# Reading a minibinder's interface with YeiE

The target is YeiE, a LysR family transcriptional regulator from Enterobacteriaceae, in a sequence that may cover just one domain: MHITLRQLEVFAEVHKSGSTTQASQMLALSQSAVSAALTDLEGQLGVQLFDRVGKRLVVNEHGRLLYPRALALLERALEIEQLFRGDNGGDPSLRQQHHRQLYYAGDYCPLSS

The starting design is a 63-residue minibinder: PPLSEDEELEAARSRFRVDIAAYKFQRAKRAGSGMPEVIEEAKRRLDPDEMKAFLAQVERIQQ

Folding the sequences together gives this model.
């Protein structure tokens, strides 16, 4: 398997923005890195994922099939990063605790104080 | 002052978390079910700023 999470991130952002330039800005990558990632991804899959319509990149039929699967993989990768990063030590609910504090503090009065 | 590379990377990951939640909500809306479950999952996964951004997208999707 040669598909990378970086390639999927680039694909998802170009789909959202329609522009490799905007995707490079949002991902903090060079435009050449964005273009290479798309070319490599398309080469590995053996299909094109976008059509060029004027100055814009528009996801085609293959790109529409890929998108929900790309988001699912990215979601799982982000979950893995959350589990093992930070100082919470293996408490997988720590992000939920932060959301609970803000969610219950509508007037920004913390319940734990 | 410009963001560091680490801060830009975390900003991109934060945007992806919001975009994933918004896509799930939009898909649930098209399916006609599951929207409350998407919102409850987002409450568990998103931090406060992300949740605010997500809810703004939800309002737009429902218009």
């Amino acid at each position: 398997m040669h598909i990378t999470l970086r390639q999927l991130e680039v694909f998802a952002e170009v789909h959202k923005s329609g522009s490799t330039t905007q995707a490079s800005q949002m991902l903090a990558l060079s435009q050449s890195a964005v273009s290479a990632a798309l070319t490599d991804l398309e080469g590995q899959l053996g299909v094109q994922l976008f059509d060029r319509v004027g100055k814009r990149l528009v996801v085609n039929e293959h790109g529409r099939l890929l998108y929900p699967r790309a988001l699912a993989l990215l979601e799982r990768a982000l979950e893995i990063e959350q589990l093992f990063r930070g100082d919470n030590g293996g408490d997988p609910s720590l992000r939920q605790q932060h959301h609970r504090q803000l969610y219950y503090a509508g007037d920004y009065c913390p319940l734990s104080s | 002052p410009p963001l560091s590379e680490d801060e830009e990377l975390e900003a991109a990951r934060s945007r992806f978390r919001v975009d994933i939640a918004a896509y799930k909500f939009q898909r649930a809306k098209r399916a006609g079910s599951g929207m409350p479950e998407v919102i409850e999952e987002a409450k568990r996964r998103l931090d406060p700023d992300e949740m605010k951004a997500f809810l703004a997208q939800v309002e737009r999707i429902q218009q």

Let's begin with the site. The target offers a nonpolar stretch around Y67, P68, L71 and L78, bordered by the acidic E9, E75, E79 and E81 and the basic K16 and R95. The binder lays its first helix across this surface, with further contacts from its second and third.

Every structure here is a prediction, and every change in binding is a computer's judgement of that structure, with nothing measured. Each variant is made from the working design, the best so far, and compared with it.

## 1. D19S

We start with D19S, which ranks worse. The binder's D19, in helix 1, forms a salt bridge with target K16. Serine may be too short to offer a replacement contact, though the variant cannot be placed reliably enough to check.

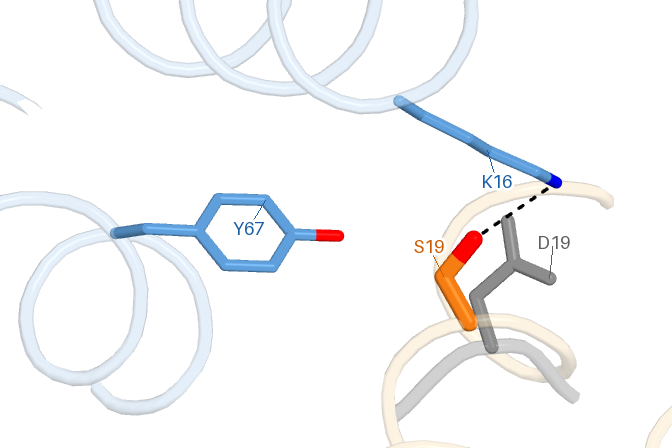
D19S beside target K16 and Y67, with the old side chain gray, the new one orange and target residues blue. These views use one predicted model apiece and draw its polar contacts as dashes; the text follows the consensus of the predictions, so the two can differ.

## 2. R13E and F16P

Together, R13E and F16P rank far worse, leaving the binding geometry uncertain. In helix 1, binder R13 pairs with target E9 and E81, while binder F16 rests against E9 and L27. Glutamate would face like charges, and proline tends to disrupt helices, so either could be responsible.

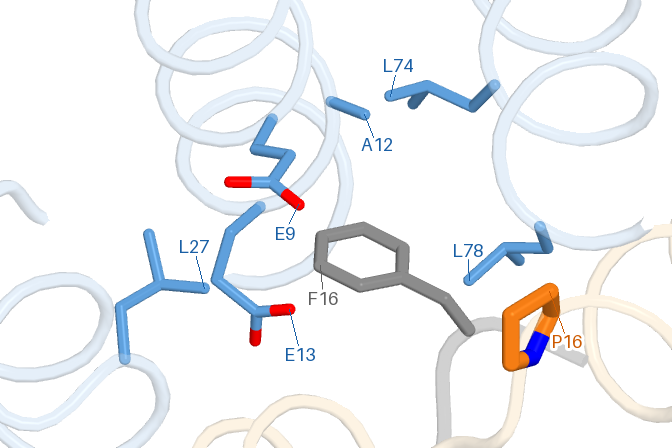
F16P overlaid on the earlier pose, near target E9, L27, L74 and L78.

## 3. R45K and D47S

With R45K and D47S, the variant ranks better and becomes the working design. In helix 2, lysine keeps the arginine's salt bridges to target E75 and E79, apparently with less exposure to the positive R76. Binder loop residue 47 gives up a marginal contact with target R95.

The binder also moves: its I20 gains target L74, while its E50 loses a salt bridge to R95. Reduced repulsion may help, but we cannot divide the credit.

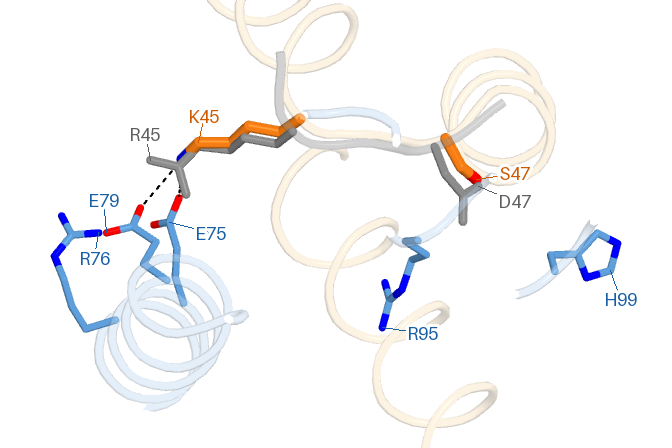
R45K and D47S with target E75, R76, E79 and R95.

## 4. K24R and R60K

Next come K24R and R60K, and the pair ranks far worse. Binder K24, in helix 1, forms a salt bridge with target E75, whereas R60, in helix 3, has no consistent partner. No dependable complex emerges, and suspicion falls on the interface position.

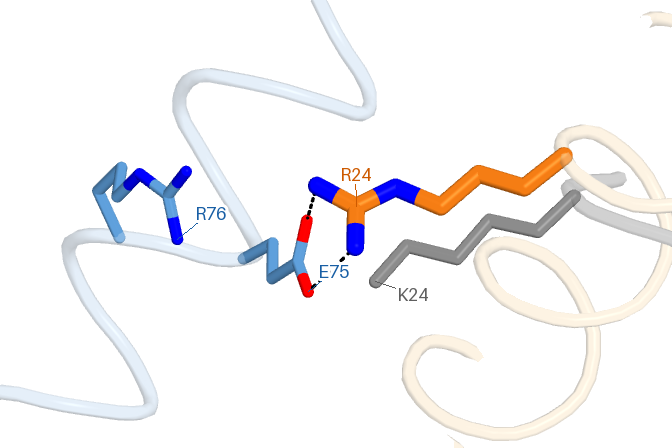
K24R near target E75 and R76.

## 5. K24R

K24R by itself also ranks far worse, again without a trustworthy placement. So this substitution is enough to do the damage. The charge is unchanged, which suggests that arginine's larger, flatter tip suits the space by target E75 less well.

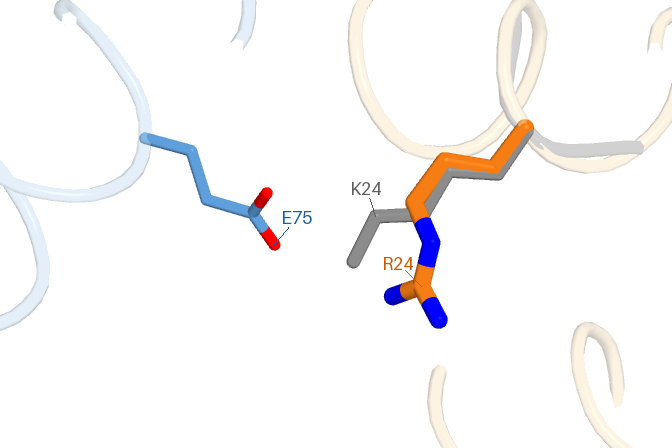
K24R overlaid on the earlier pose, beside target E75.

## 6. R15K and F16Q

The combination of R15K and F16Q ranks far worse. Binder R15, in helix 1, hydrogen-bonds to the backbone of target M26, and F16 now touches L74 as well as E9 and L27. The new arrangement is unresolved, but lysine could forfeit that bond, and glutamine brings a polar group toward leucines.

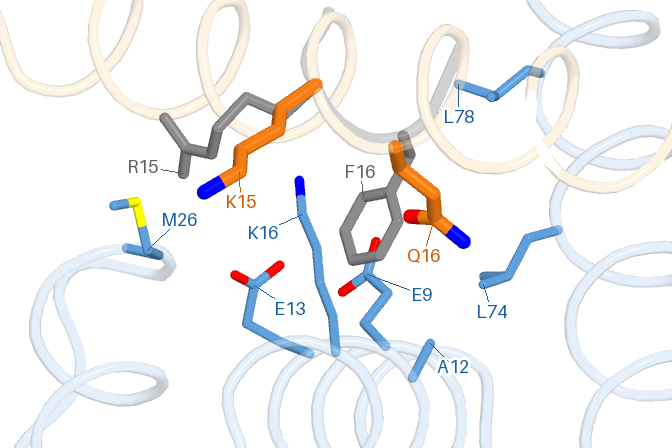
R15K and F16Q overlaid on the earlier pose, around target E9, M26 and L74.

## 7. K45Y

On its own, K45Y ranks far worse and leaves no clear docking geometry. Tyrosine cannot reproduce the lysine's salt bridges to target E75 and E79. We can infer that this acidic pair favors a positive partner.

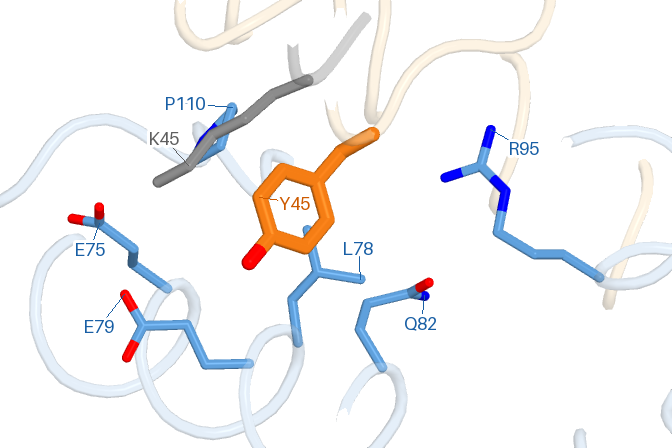
K45Y among target E75, L78, E79 and R95.

## 8. R13Q and Y23R

Pairing R13Q with Y23R gives a variant that ranks far worse. Glutamine removes the charge facing target E9 and E81. Further along helix 1, arginine replaces a ring that lies against target Y67, P68 and L71. Both are plausible losses, although the modelled complex is too uncertain to confirm either.

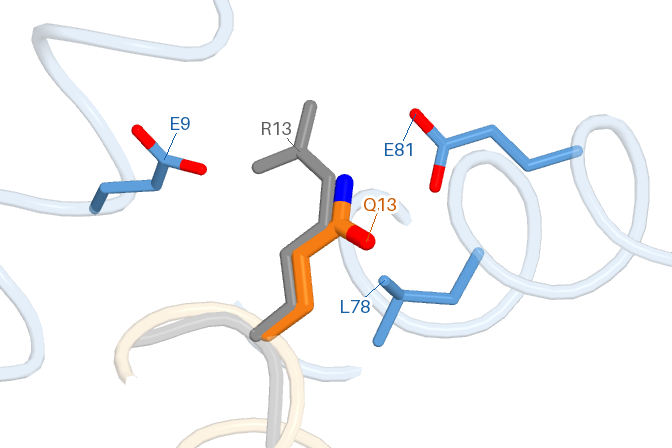
R13Q overlaid on the earlier pose, with target E9, L78 and E81.

## 9. R13Y and I20K

R13Y with I20K ranks far worse. Binder position 13 again loses its charge, while a charge arrives at helix 1 position 20, where isoleucine nestles against target L71, L74 and E75. With no reliable structure, we can only suspect that lysine's possible attraction to E75 is a poor trade for nonpolar contact.

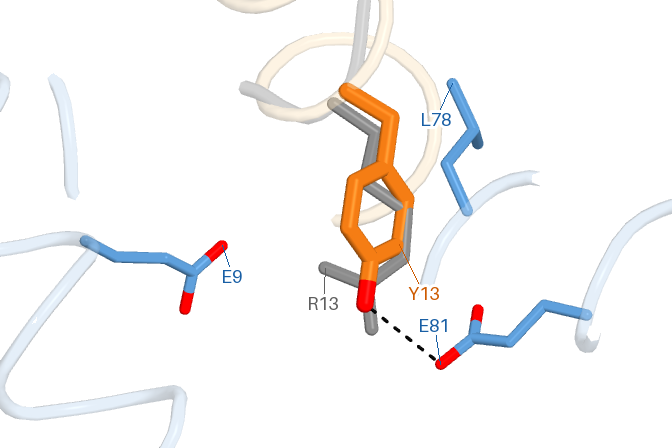
R13Y facing target E9, L78 and E81.

## 10. R13V and Y23L

Now take R13V and Y23L, which rank far worse and yield no convincing placement. Valine cannot form salt bridges with target E9 and E81, and leucine offers less flat surface to Y67 and P68. Notice that binder R13 only ever changes alongside another residue, so its importance remains an inference.

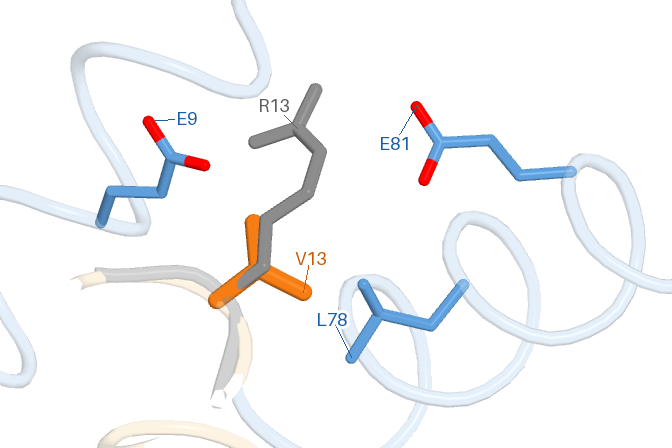
R13V overlaid on the earlier pose, near target E9, L78 and E81.

## 11. F16Q and K45L

Combining F16Q and K45L also ranks far worse, and the binder's position is in doubt. The pair replaces the ring beside target L27 and L74 with an amide, and removes the charge serving E75 and E79. Each site probably receives the chemistry that would suit the other.

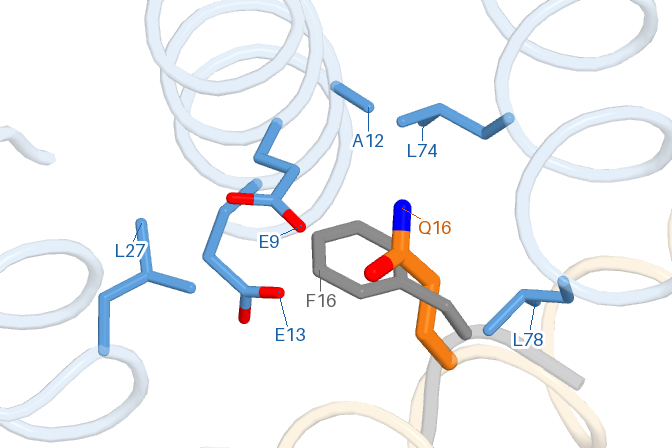
F16Q overlaid on the earlier pose, among target E9, L27 and L74.

## 12. I20T and Y23E

The variant carrying I20T and Y23E ranks far worse. These binder positions, a helical turn apart, share target L71 and between them cover Y67, P68 and L74. Smaller, more polar side chains would leave that patch poorly covered, though there is no dependable structure to show it.

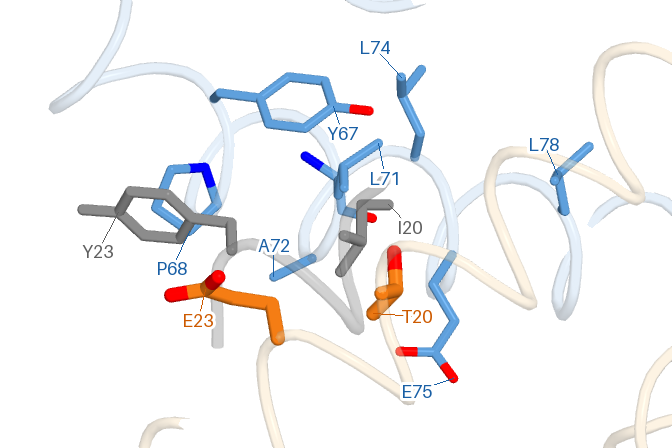
I20T and Y23E over target Y67, P68, L71 and L74.

## 13. I20R and Q57M

I20R and Q57M together rank far worse, with the docking unresolved. Binder Q57, in helix 3, has no lasting target contact. The likelier cause is arginine at position 20, which puts a long, charged side chain where isoleucine meets target L71 and L74.

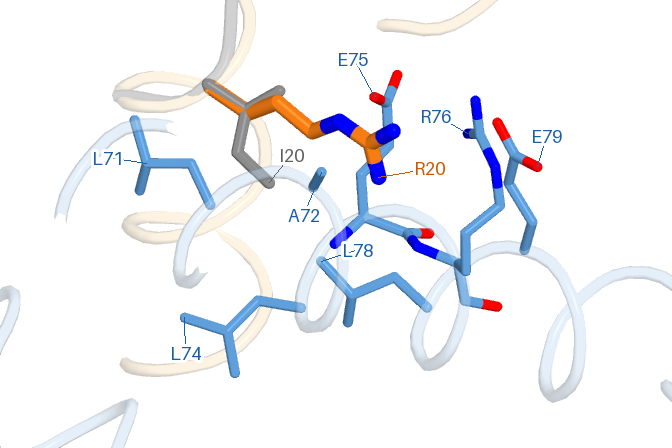
I20R overlaid on the earlier pose, by target L71, L74 and E75.

## 14. E8L and F16M

E8L with F16M ranks better, and both are carried forward. Early in helix 1, binder position 8 lets go of target A28. The binder resettles, and its M16 lies against target L74 and L78, where phenylalanine met E9, L27 and L74. A flexible nonpolar chain may fit between these leucines more easily, but its contribution is not isolated.

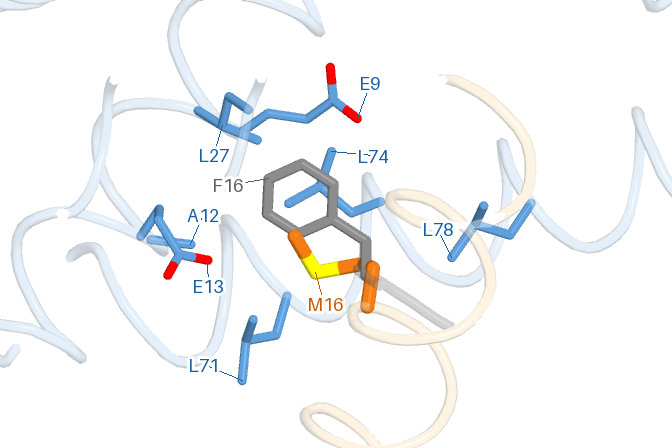
F16M with target E9, L27, L74 and L78.

## 15. Y23F and E41D

The substitutions Y23F and E41D rank far worse. Phenylalanine still meets target Y67, P68 and L71, and in helix 2 the aspartate, like the glutamate before it, sits near the negative E75. The binder moves somewhat, but the contacts do not explain the drop.

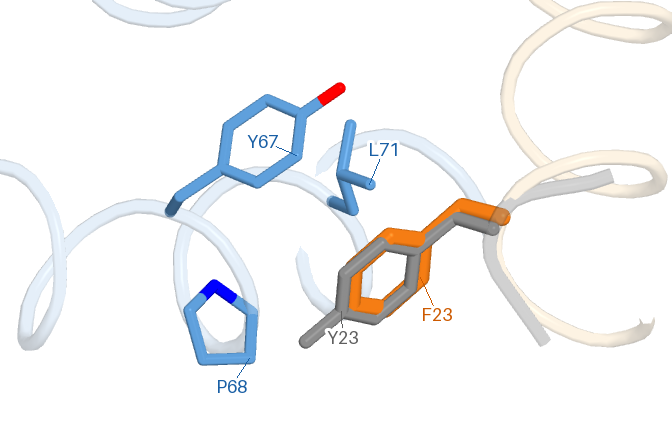
Y23F against target Y67, P68 and L71.

## 16. A12R

A12R ranks better and joins the working design. The binder's alanine, in helix 1, makes no regular target contact. Arginine reaches a salt bridge with target E9, leans against L27 and hydrogen-bonds to that residue's backbone. As the binder adjusts, its M16 also meets E9.

Here we can credit a single substitution, most likely because it adds well-matched contacts at an unused position.

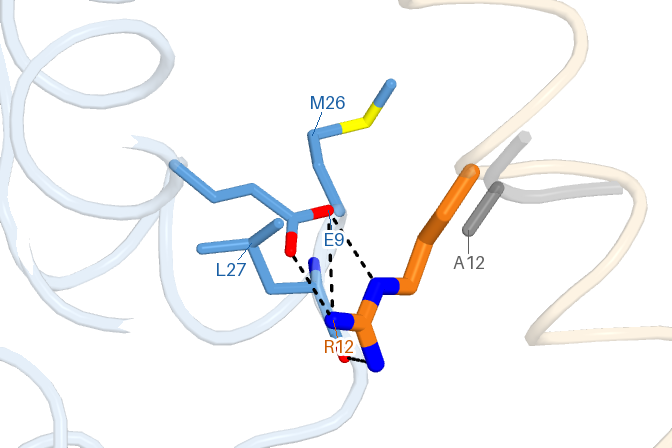
A12R beside target E9, M26 and L27.

## 17. D19Q and Q62L

With D19Q and Q62L the design ranks better, so we keep both. Binder D19 pairs with target K16 but also sits near the negative E13. Glutamine gives up the salt bridge and the repulsion, stays against K16, and hydrogen-bonds to target Y67 and the backbone of target A12. Position 62, in helix 3, remains off the interface.

The binder repositions too. Its A11 touches target Y103, while its R15 loses the bond to M26 and approaches the positive K16. Glutamine's reach, which serine lacks, plausibly explains the gain, though Q62L may contribute.

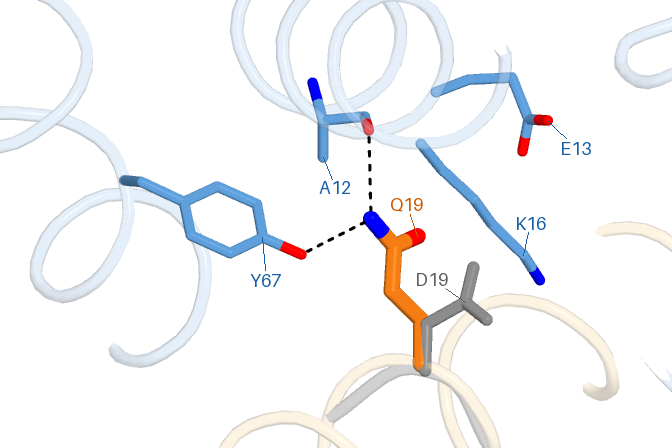
D19Q with target A12, E13, K16 and Y67, the old binder overlaid on the new pose.

## 18. K24R and D49L

K24R, this time with D49L, ranks far worse. Arginine keeps the salt bridge to target E75 but comes near the positive R76, and binder K45 loses its bridge to E79. In helix 3, position 49 trades contact with target Y104 for a faint brush with Q97. Arginine may disturb the local charge pairing, consistent with its result alone, and leucine may add to the cost.

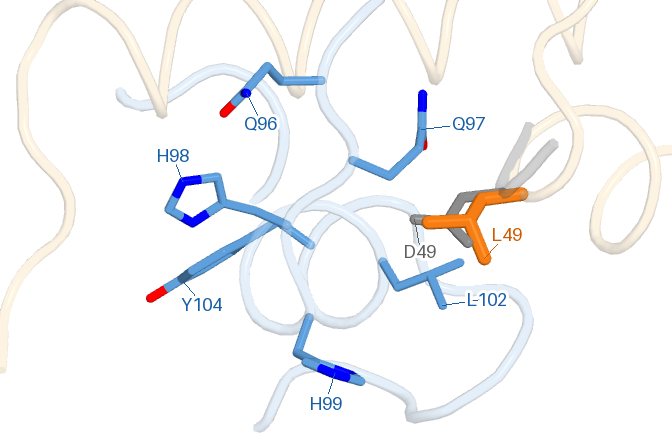
D49L near target Q97, L102 and Y104.

## 19. M16F and I20L

M16F plus I20L ranks far worse, with no secure placement. Binder M16 contacts target E9, L74 and L78, and I20 contacts L71 and E75. Both replacements are nonpolar, so shape is the likely issue, whether the rigid ring, the altered branching or both.

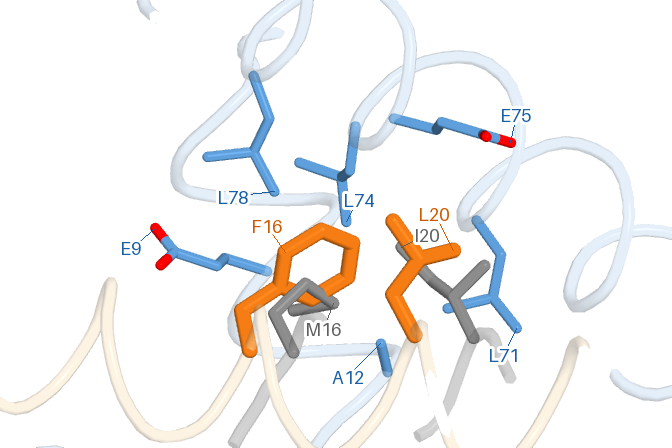
M16F and I20L among target E9, L71, L74, E75 and L78.

## What this target wants

The best design overall is variant 17, which carries E8L, A12R, F16M, D19Q, R45K, D47S and Q62L. It ranks far better than the start, and its interface is predicted with confidence.

Its sequence is: PPLSEDELLEARRSRMRVQIAAYKFQRAKRAGSGMPEVIEEAKRKLSPDEMKAFLAQVERILQ

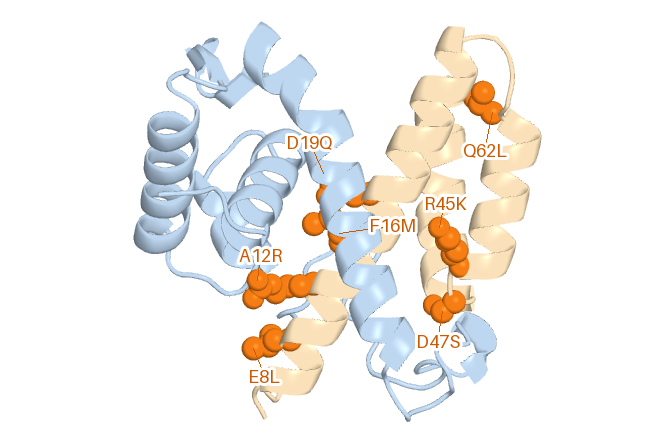
The final complex, with the target pale blue, the binder pale orange and side chains that differ from the start as orange spheres.

The predictions favor a nonpolar core on the binder's first helix: methionine at 16 against target L74 and L78, isoleucine at 20 against L71, and tyrosine at 23 over Y67 and P68. Beside it, they favor glutamine at 19, long enough to hydrogen-bond with target Y67 and the A12 backbone.

Around that core, they favor positive side chains facing the target's acids: arginine at 12 for E9, arginine at 13 for E81, lysine at 24 for E75, and lysine at 45 for E75 and E79.

The single substitutions argue against serine at 19, arginine at 24 and tyrosine at 45. The paired ones suggest, less directly, avoiding polar or charged residues in the core and keeping the charge at 13. Even conservative swaps can rank far worse, so in these models a side chain needs a suitable shape as well as suitable chemistry.